Biochemist: How does a binder grip a helical surface whose nonpolar patches lie among so many charged side chains? That is the problem posed by this cyclodeaminase/cyclohydrolase domain-containing protein from Anaerococcus.

The target sequence is: MKINDLRVGELIEETRKVHAKPGGGAIVILTANLAVNLGLMMDKNNWGDLEEKAKENRKVMEEISDLLTKCADDDIYYANLLIDQYKTKAPIDEKFYVDASKPQIRLNTLALKALEVLSFFLKYGKASTLADGEIANELIYNSIKSSEPTLKANLNETNYKYNIGEVLDEAYRLYQNNRNIIERRKA

The starting 68-residue minibinder is: SNEEILDAAFDILVEALPRFLSAGKDVEDPEERARLKEEQKRAFDRAFPRVLERFRELLEEEERERRQ

Here is the predicted structure of the unmutated complex.
Amino acid sequence: MKINDLRVGELIEETRKVHAKPGGGAIVILTANLAVNLGLMMDKNNWGDLEEKAKENRKVMEEISDLLTKCADDDIYYANLLIDQYKTKAPIDEKFYVDASKPQIRLNTLALKALEVLSFFLKYGKASTLADGEIANELIYNSIKSSEPTLKANLNETNYKYNIGEVLDEAYRLYQNNRNIIERRKA
Amino acid sequence: SNEEILDAAFDILVEALPRFLSAGKDVEDPEERARLKEEQKRAFDRAFPRVLERFRELLEEEERERRQ
């Protein structure tokens, strides 16, 4: 299933259904993707001496957005493979739980990089869209926090180790740094 | 396949992150801790463009197949 093939109204209606197309994990990834694009609203036409750095950071954010689209599609796919296993009522191979967790782990890795790159746009970007950058900071950070329920539910069935605490600590550090940049731009 | 190659690059990136985040946590000397942290940050940053490159290759292959 490709999440970009749904109209917004279809996505909203399908989200309340128990078939998980999408489920909560895919919605978290979509939220992060939308937030990355809110951050890109701070892009501008003239960066002066920063032009090369701006081109580099824009490309990274755009490519993160495209990867997050793939991660959402993968989350739907692997979540439904796991759901199919529950229907068999046989013991479930831990591989299914690990595979269903990987899209969330990838989300967290990509979102941490997005928070880091966002600092450039917050500091030097278009002032008229600072509020959109502020919203991006909130939503990317909260997407990482929101990955925890799916990861906990799936990985508790496995021996796979994932230190969400370290990830959340780094996310908070980057989030707070961005908050400091935002406050200085408002002053 | 290009998707398997992308997944492998992603695994390397995902594994590089905890090495960065936990770097030097058992090291008492602040300067050595910072050095180890910076070293692992560079390794993580080097893995990132590899994922982007492999993803771009996958998308280009899919577009060529659609045209054929």

Structural biologist: The binder lays two helices across the site, pairing nonpolar contacts with salt bridges. All structures and outcomes here are computed, not measured.

Biochemist: Is the binder mutation P18F tolerated without loss of affinity?

Structural biologist: Yes, predicted affinity even improves. In the binder's first helix, P18 only grazes target E166, whereas F18 rests against Y162, N163 and V167. The ring probably helps by covering that patch, and removing proline may also suit the helix. This becomes the incumbent, the design that the next mutations are made in and compared with.

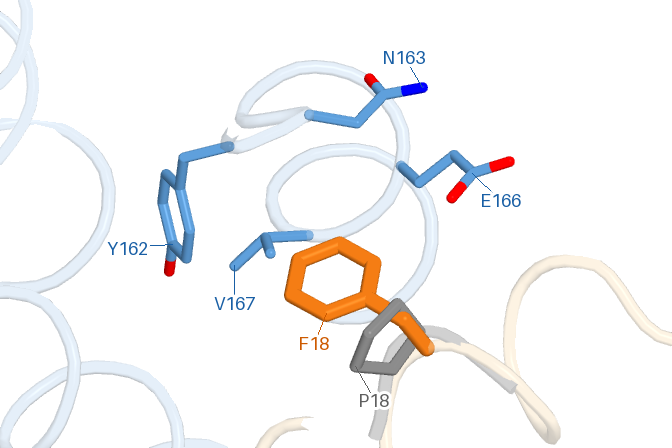
P18F beside target Y162, N163, E166 and V167, with the old side chain gray, the new one orange and target residues blue. Throughout, dashed lines are the polar contacts of just the one model drawn; the discussion ignores those that don't recur across predictions.

Biochemist: What does E3N+L21W+S22V+F44Y do to affinity?

Structural biologist: It lowers predicted affinity sharply. Binder N3 trades a salt bridge to target K70 for a hydrogen bond, V22 finds no lasting partner, and Y44 loosens its hold on T109. W21 reaches target L112, but binder L17 loses it, perhaps through crowding. No single mutation can be blamed.

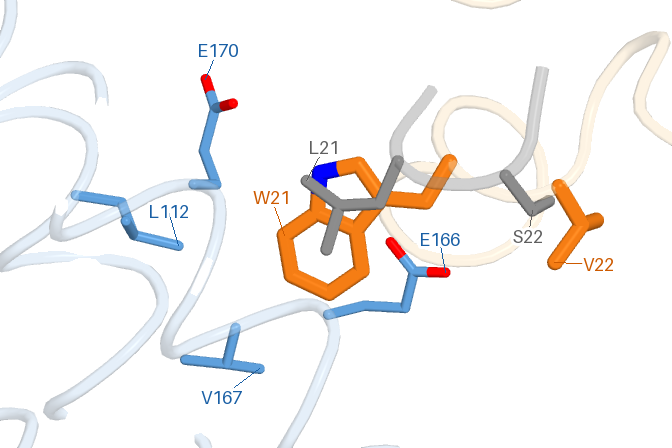
L21W and S22V with target L112, E166, V167 and E170.

Biochemist: Suppose we introduce L13A+F18G+F44Q+F48V. What happens to binding?

Structural biologist: Predicted binding falls steeply, and no reliable bound arrangement emerges. Binder L13 and F44 normally meet target T109, F18 covers the Y162 patch, and F48 contacts I64, L110 and K113. Shrinking all four plausibly removes too much nonpolar surface.

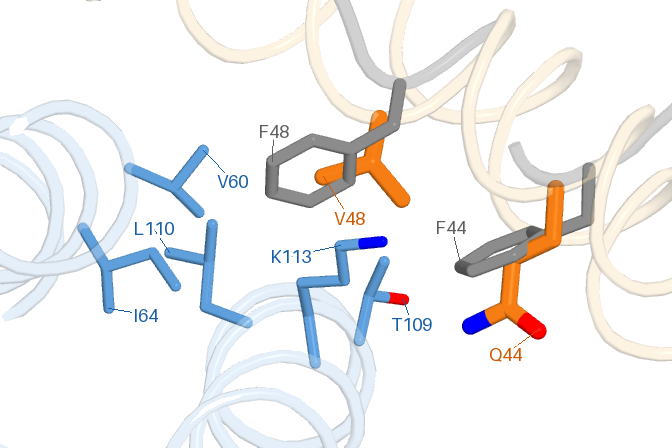
F48V and F44Q with target V60, I64, T109, L110 and K113.

Biochemist: Is V14L+F18T+F20H+F48W tolerated?

Structural biologist: No, much of the predicted affinity is lost. Binder L14 still meets target I105, and W48 keeps the old ring's partners. However, T18 leaves its patch, H20 scarcely reaches E170, and salt bridges to target K102 and E63 vanish. These losses may add up.

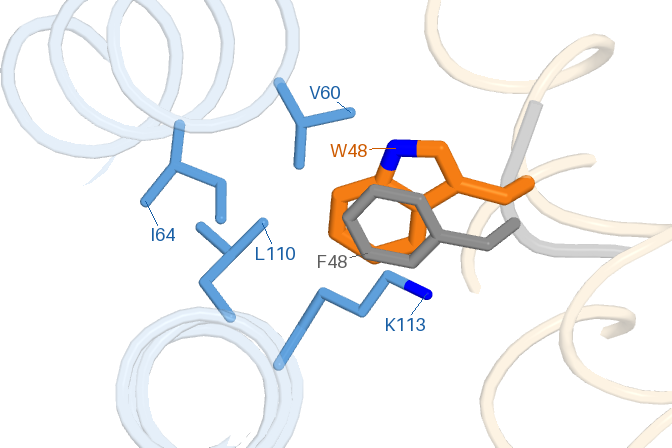
F48W with target V60, I64, L110 and K113.

Biochemist: What does L52F do to affinity?

Structural biologist: Nothing meaningful, as modelled. In the second helix, L52 lies against target E63, and F52 adds I64 and L67. The extra contact brings no clear benefit, so the incumbent stays.

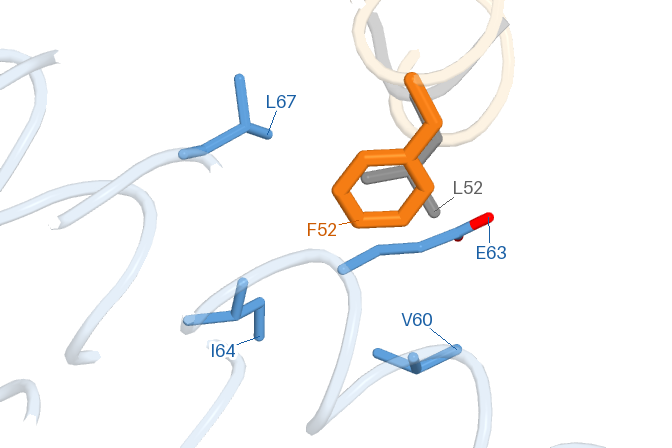
L52F with target V60, E63, I64 and L67.

Biochemist: What happens with F10H+D11S+L52I+L58G?

Structural biologist: Predicted binding decreases greatly. Binder H10 hydrogen-bonds to target R106 and touches I105, but gives up L67 and L110. S11 loses the K102 salt bridge and G58 leaves K70, while I52 adds L67. Neighboring salt bridges also shift, so the cause may be widely shared.

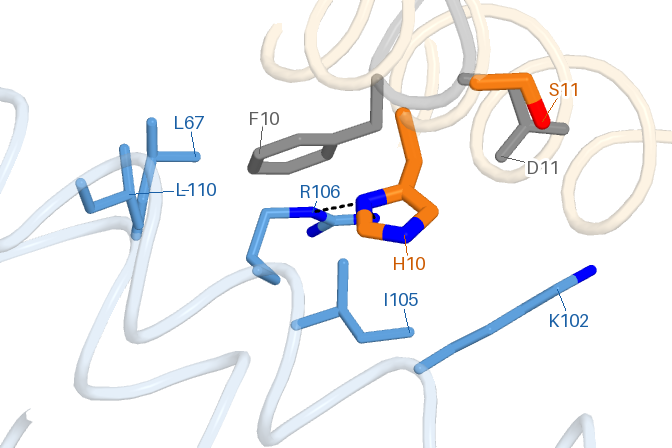
F10H and D11S with target L67, K102, I105, R106 and L110.

Biochemist: Is L21Q tolerated?

Structural biologist: No, predicted affinity drops heavily. Binder L21 sits against target E166, V167 and E170. Glutamine keeps the first two but loses E170, and binder F18 slips off N163 and V167. Despite the acids nearby, this spot seems to suit a nonpolar group, which can cover valine and the glutamates' carbon stems.

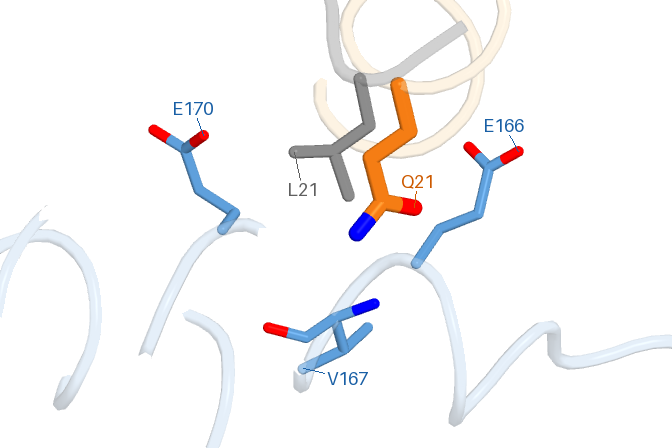
L21Q with target E166, V167 and E170.

Biochemist: What does S22R+L52F+F55G+L59R do to affinity?

Structural biologist: It raises predicted affinity. Binder S22 hardly reaches target E166, whereas R22 forms a salt bridge with it. R59 bridges to E63 and D66, where leucine had no steady partner. G55 surrenders the ring's contacts with D66, L67 and K70, while F52 spreads over V60, E63, I64 and L67, and binder F48 loses I64 and L110. Charge pairing is a plausible contributor, though neither arginine is tested alone. All four mutations pass into the new incumbent.

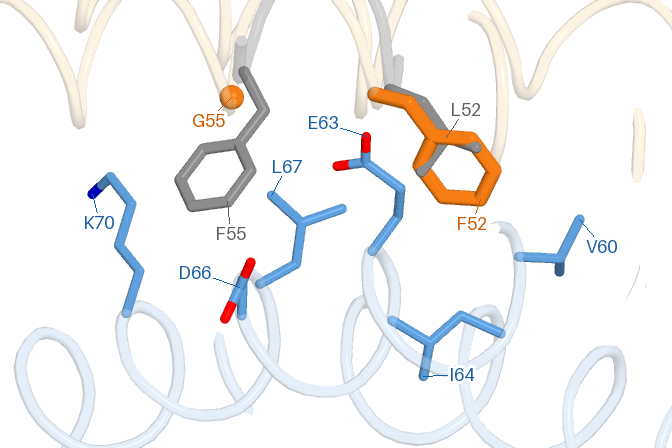
L52F and F55G with target V60, E63, I64, D66, L67 and K70.

Biochemist: Suppose the next step is D7E+L17R+F44A+D45M. What happens?

Structural biologist: Predicted binding collapses, leaving no trustworthy placement. In the incumbent, D7 and D45 pair with target R106 and K113, while L17 and F44 meet T109. Arginine at 17 would put a charge beside target L112, alanine removes a ring and methionine cannot form a salt bridge. Any of these could matter.

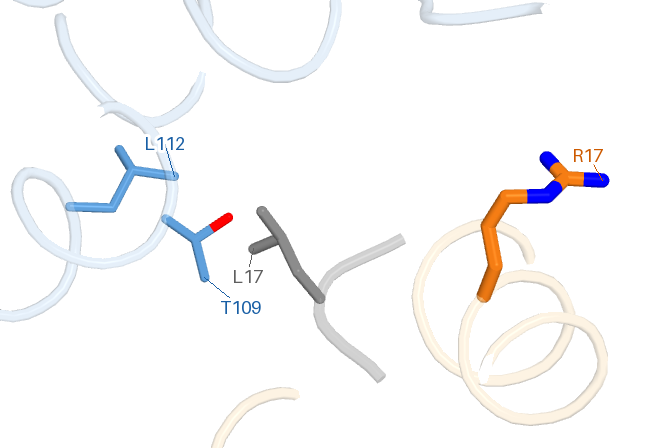
L17R, laid onto the earlier design's pose, with target T109 and L112.

Biochemist: Is F18R tolerated?

Structural biologist: Yes, with predicted affinity essentially unchanged. R18 keeps none of the ring's steady contacts with target Y162, N163, E166 and V167, although binder D11 gains a bridge to R106. The contacts don't readily explain this. The ring appears dispensable in this background, so the earlier gain may owe something to losing proline. The incumbent keeps F18.

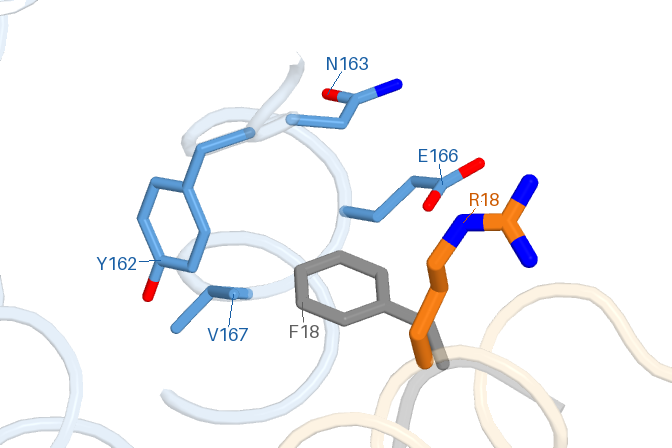
F18R with target Y162, N163, E166 and V167.

Biochemist: What does F10L do to affinity?

Structural biologist: Predicted affinity holds steady. Leucine keeps target R106 but loses L67 and L110, while binder D7 gains a salt bridge to K70 that may compensate. F10 stays, though a ring seems optional here too.

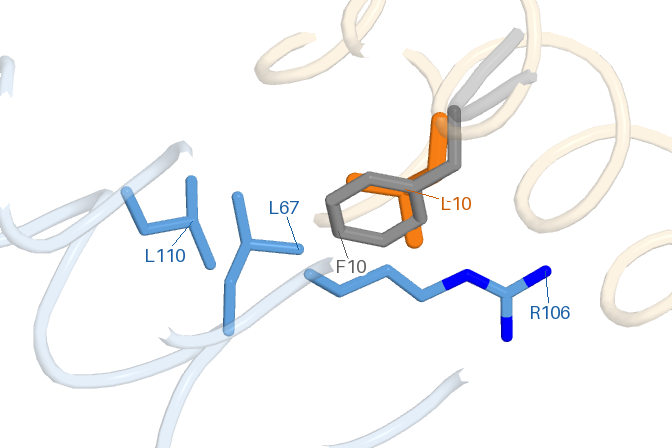
F10L with target L67, R106 and L110.

Biochemist: What happens with L6Y+F10Y+F18L+R22F?

Structural biologist: Predicted binding decreases. Binder Y6 adds target L67 to its K70 contact, Y10 keeps only R106, and L18 has no stable partner. F22 touches N163 and E166 but cannot form the salt bridge, and binder D11 loses K102. Since positions 10 and 18 each tolerate similar contact losses, the missing charge pairs are reasonable suspects.

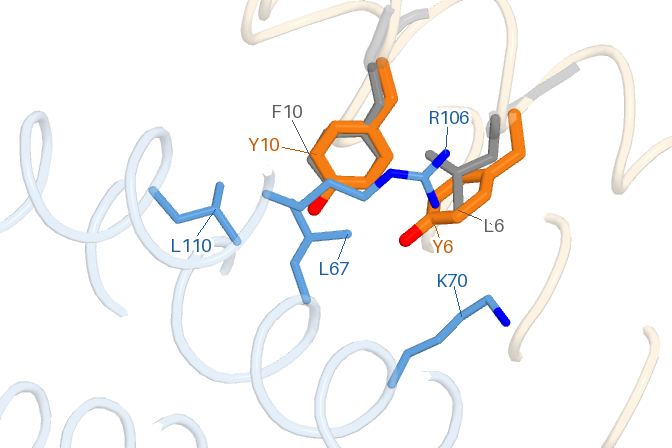
F10Y and L6Y with target L67, K70, R106 and L110.

Biochemist: Is L17N+K41Y+D45Y+R59N tolerated?

Structural biologist: No, the predicted loss is large. Binder N17 keeps target T109 but loses L112, and N59 abandons E63 and D66. Y41 hydrogen-bonds to K113 and E116, and Y45 to E56, but the former salt bridges to E116 and K113 are gone. Neutral polar groups may be poor substitutes on such a charged surface.

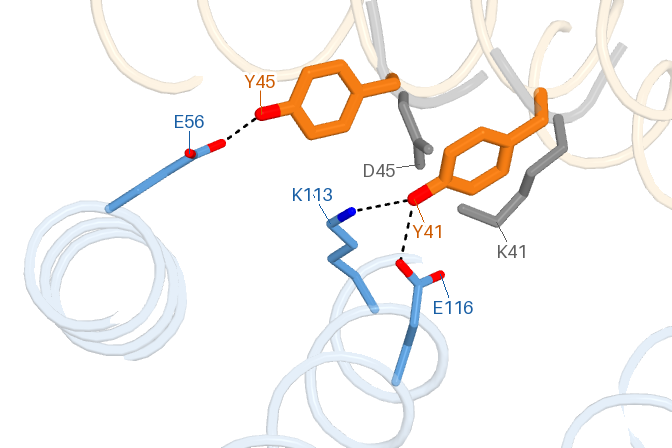
K41Y and D45Y with target E56, K113 and E116.

Biochemist: What does E3Q+D7N+R56G+L58K do to affinity?

Structural biologist: It lowers the predicted value steeply. Binder Q3 and N7 reduce the salt bridges with target K70 and R106 to hydrogen bonds. G56 loses the E63 bridge, and K58 leaves K70, perhaps repelled by it. Glycine may also weaken the helix, but these effects can't be separated.

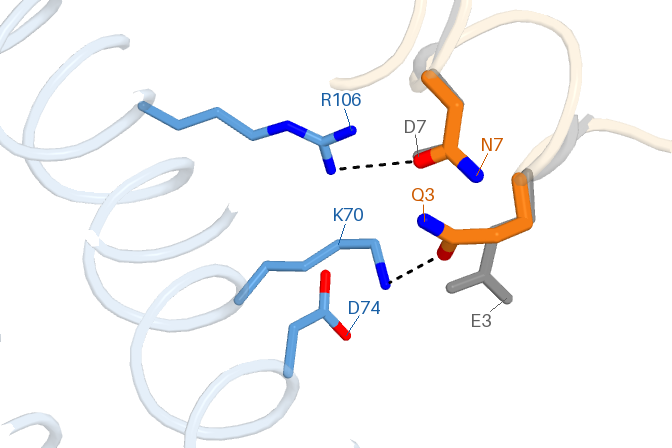
E3Q and D7N with target K70, D74 and R106.

Biochemist: Suppose we introduce R56H. What happens to binding?

Structural biologist: It is predicted to stay put, and the incumbent stands. Histidine loses the salt bridge to target E63 but also escapes the like charge of K59. Those changes may cancel, particularly with binder R59 also available to E63.

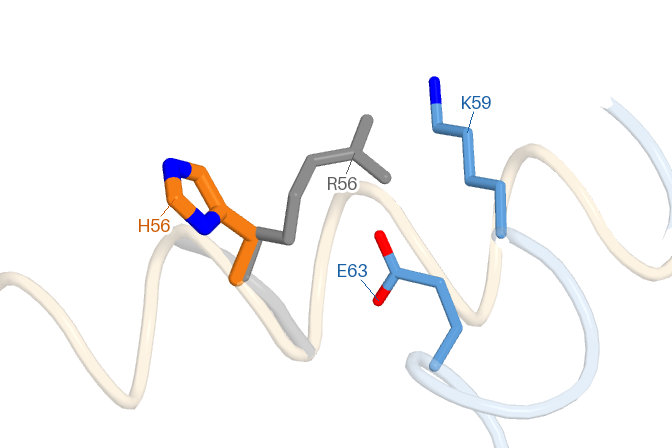
R56H with target K59 and E63.

Biochemist: Which design comes out best overall?

Structural biologist: The one carrying P18F+S22R+L52F+F55G+L59R, which has a confidently modelled interface and is predicted to bind far better than the start.

Its sequence is: SNEEILDAAFDILVEALFRFLRAGKDVEDPEERARLKEEQKRAFDRAFPRVFERGRELREEEERERRQ

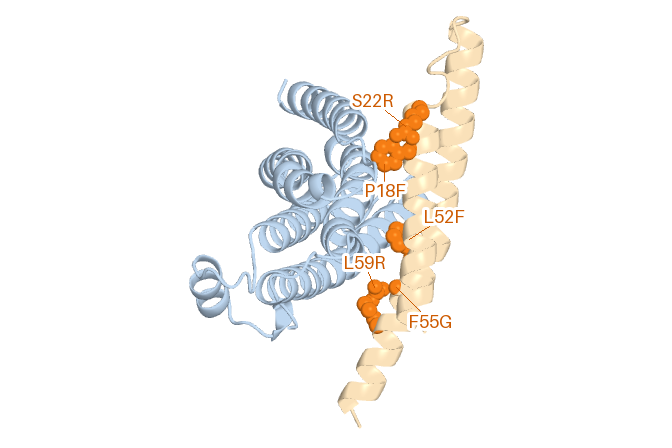
The whole final complex, with the target pale blue, the binder pale orange and side chains that differ from the start as orange spheres.

Biochemist: What does this target want from a binder?

Structural biologist: The predictions favor a nonpolar strip edged with complementary charges. The clearest single requirement is at binder position 21, where leucine against target V167 and its flanking glutamates far outperforms glutamine. Grouped mutations suggest keeping nonpolar L13, L17 and F44 around target T109 and L112, and bulk at 48 and 52 along the second helix.

They also favor acids at binder 3, 7, 11 and 45, facing target K70, R106, K102 and K113, and bases at 22, 41 and 59, facing E166, E116 and the E63/D66 pair, although none is tested alone. Binder positions 10, 18 and 56 each accept a substitute, but proline at 18 is disfavored. The predictions argue against shrinking the nonpolar strip, making it polar or neutralizing several salt bridges at once, and an added contact alone does not promise a gain.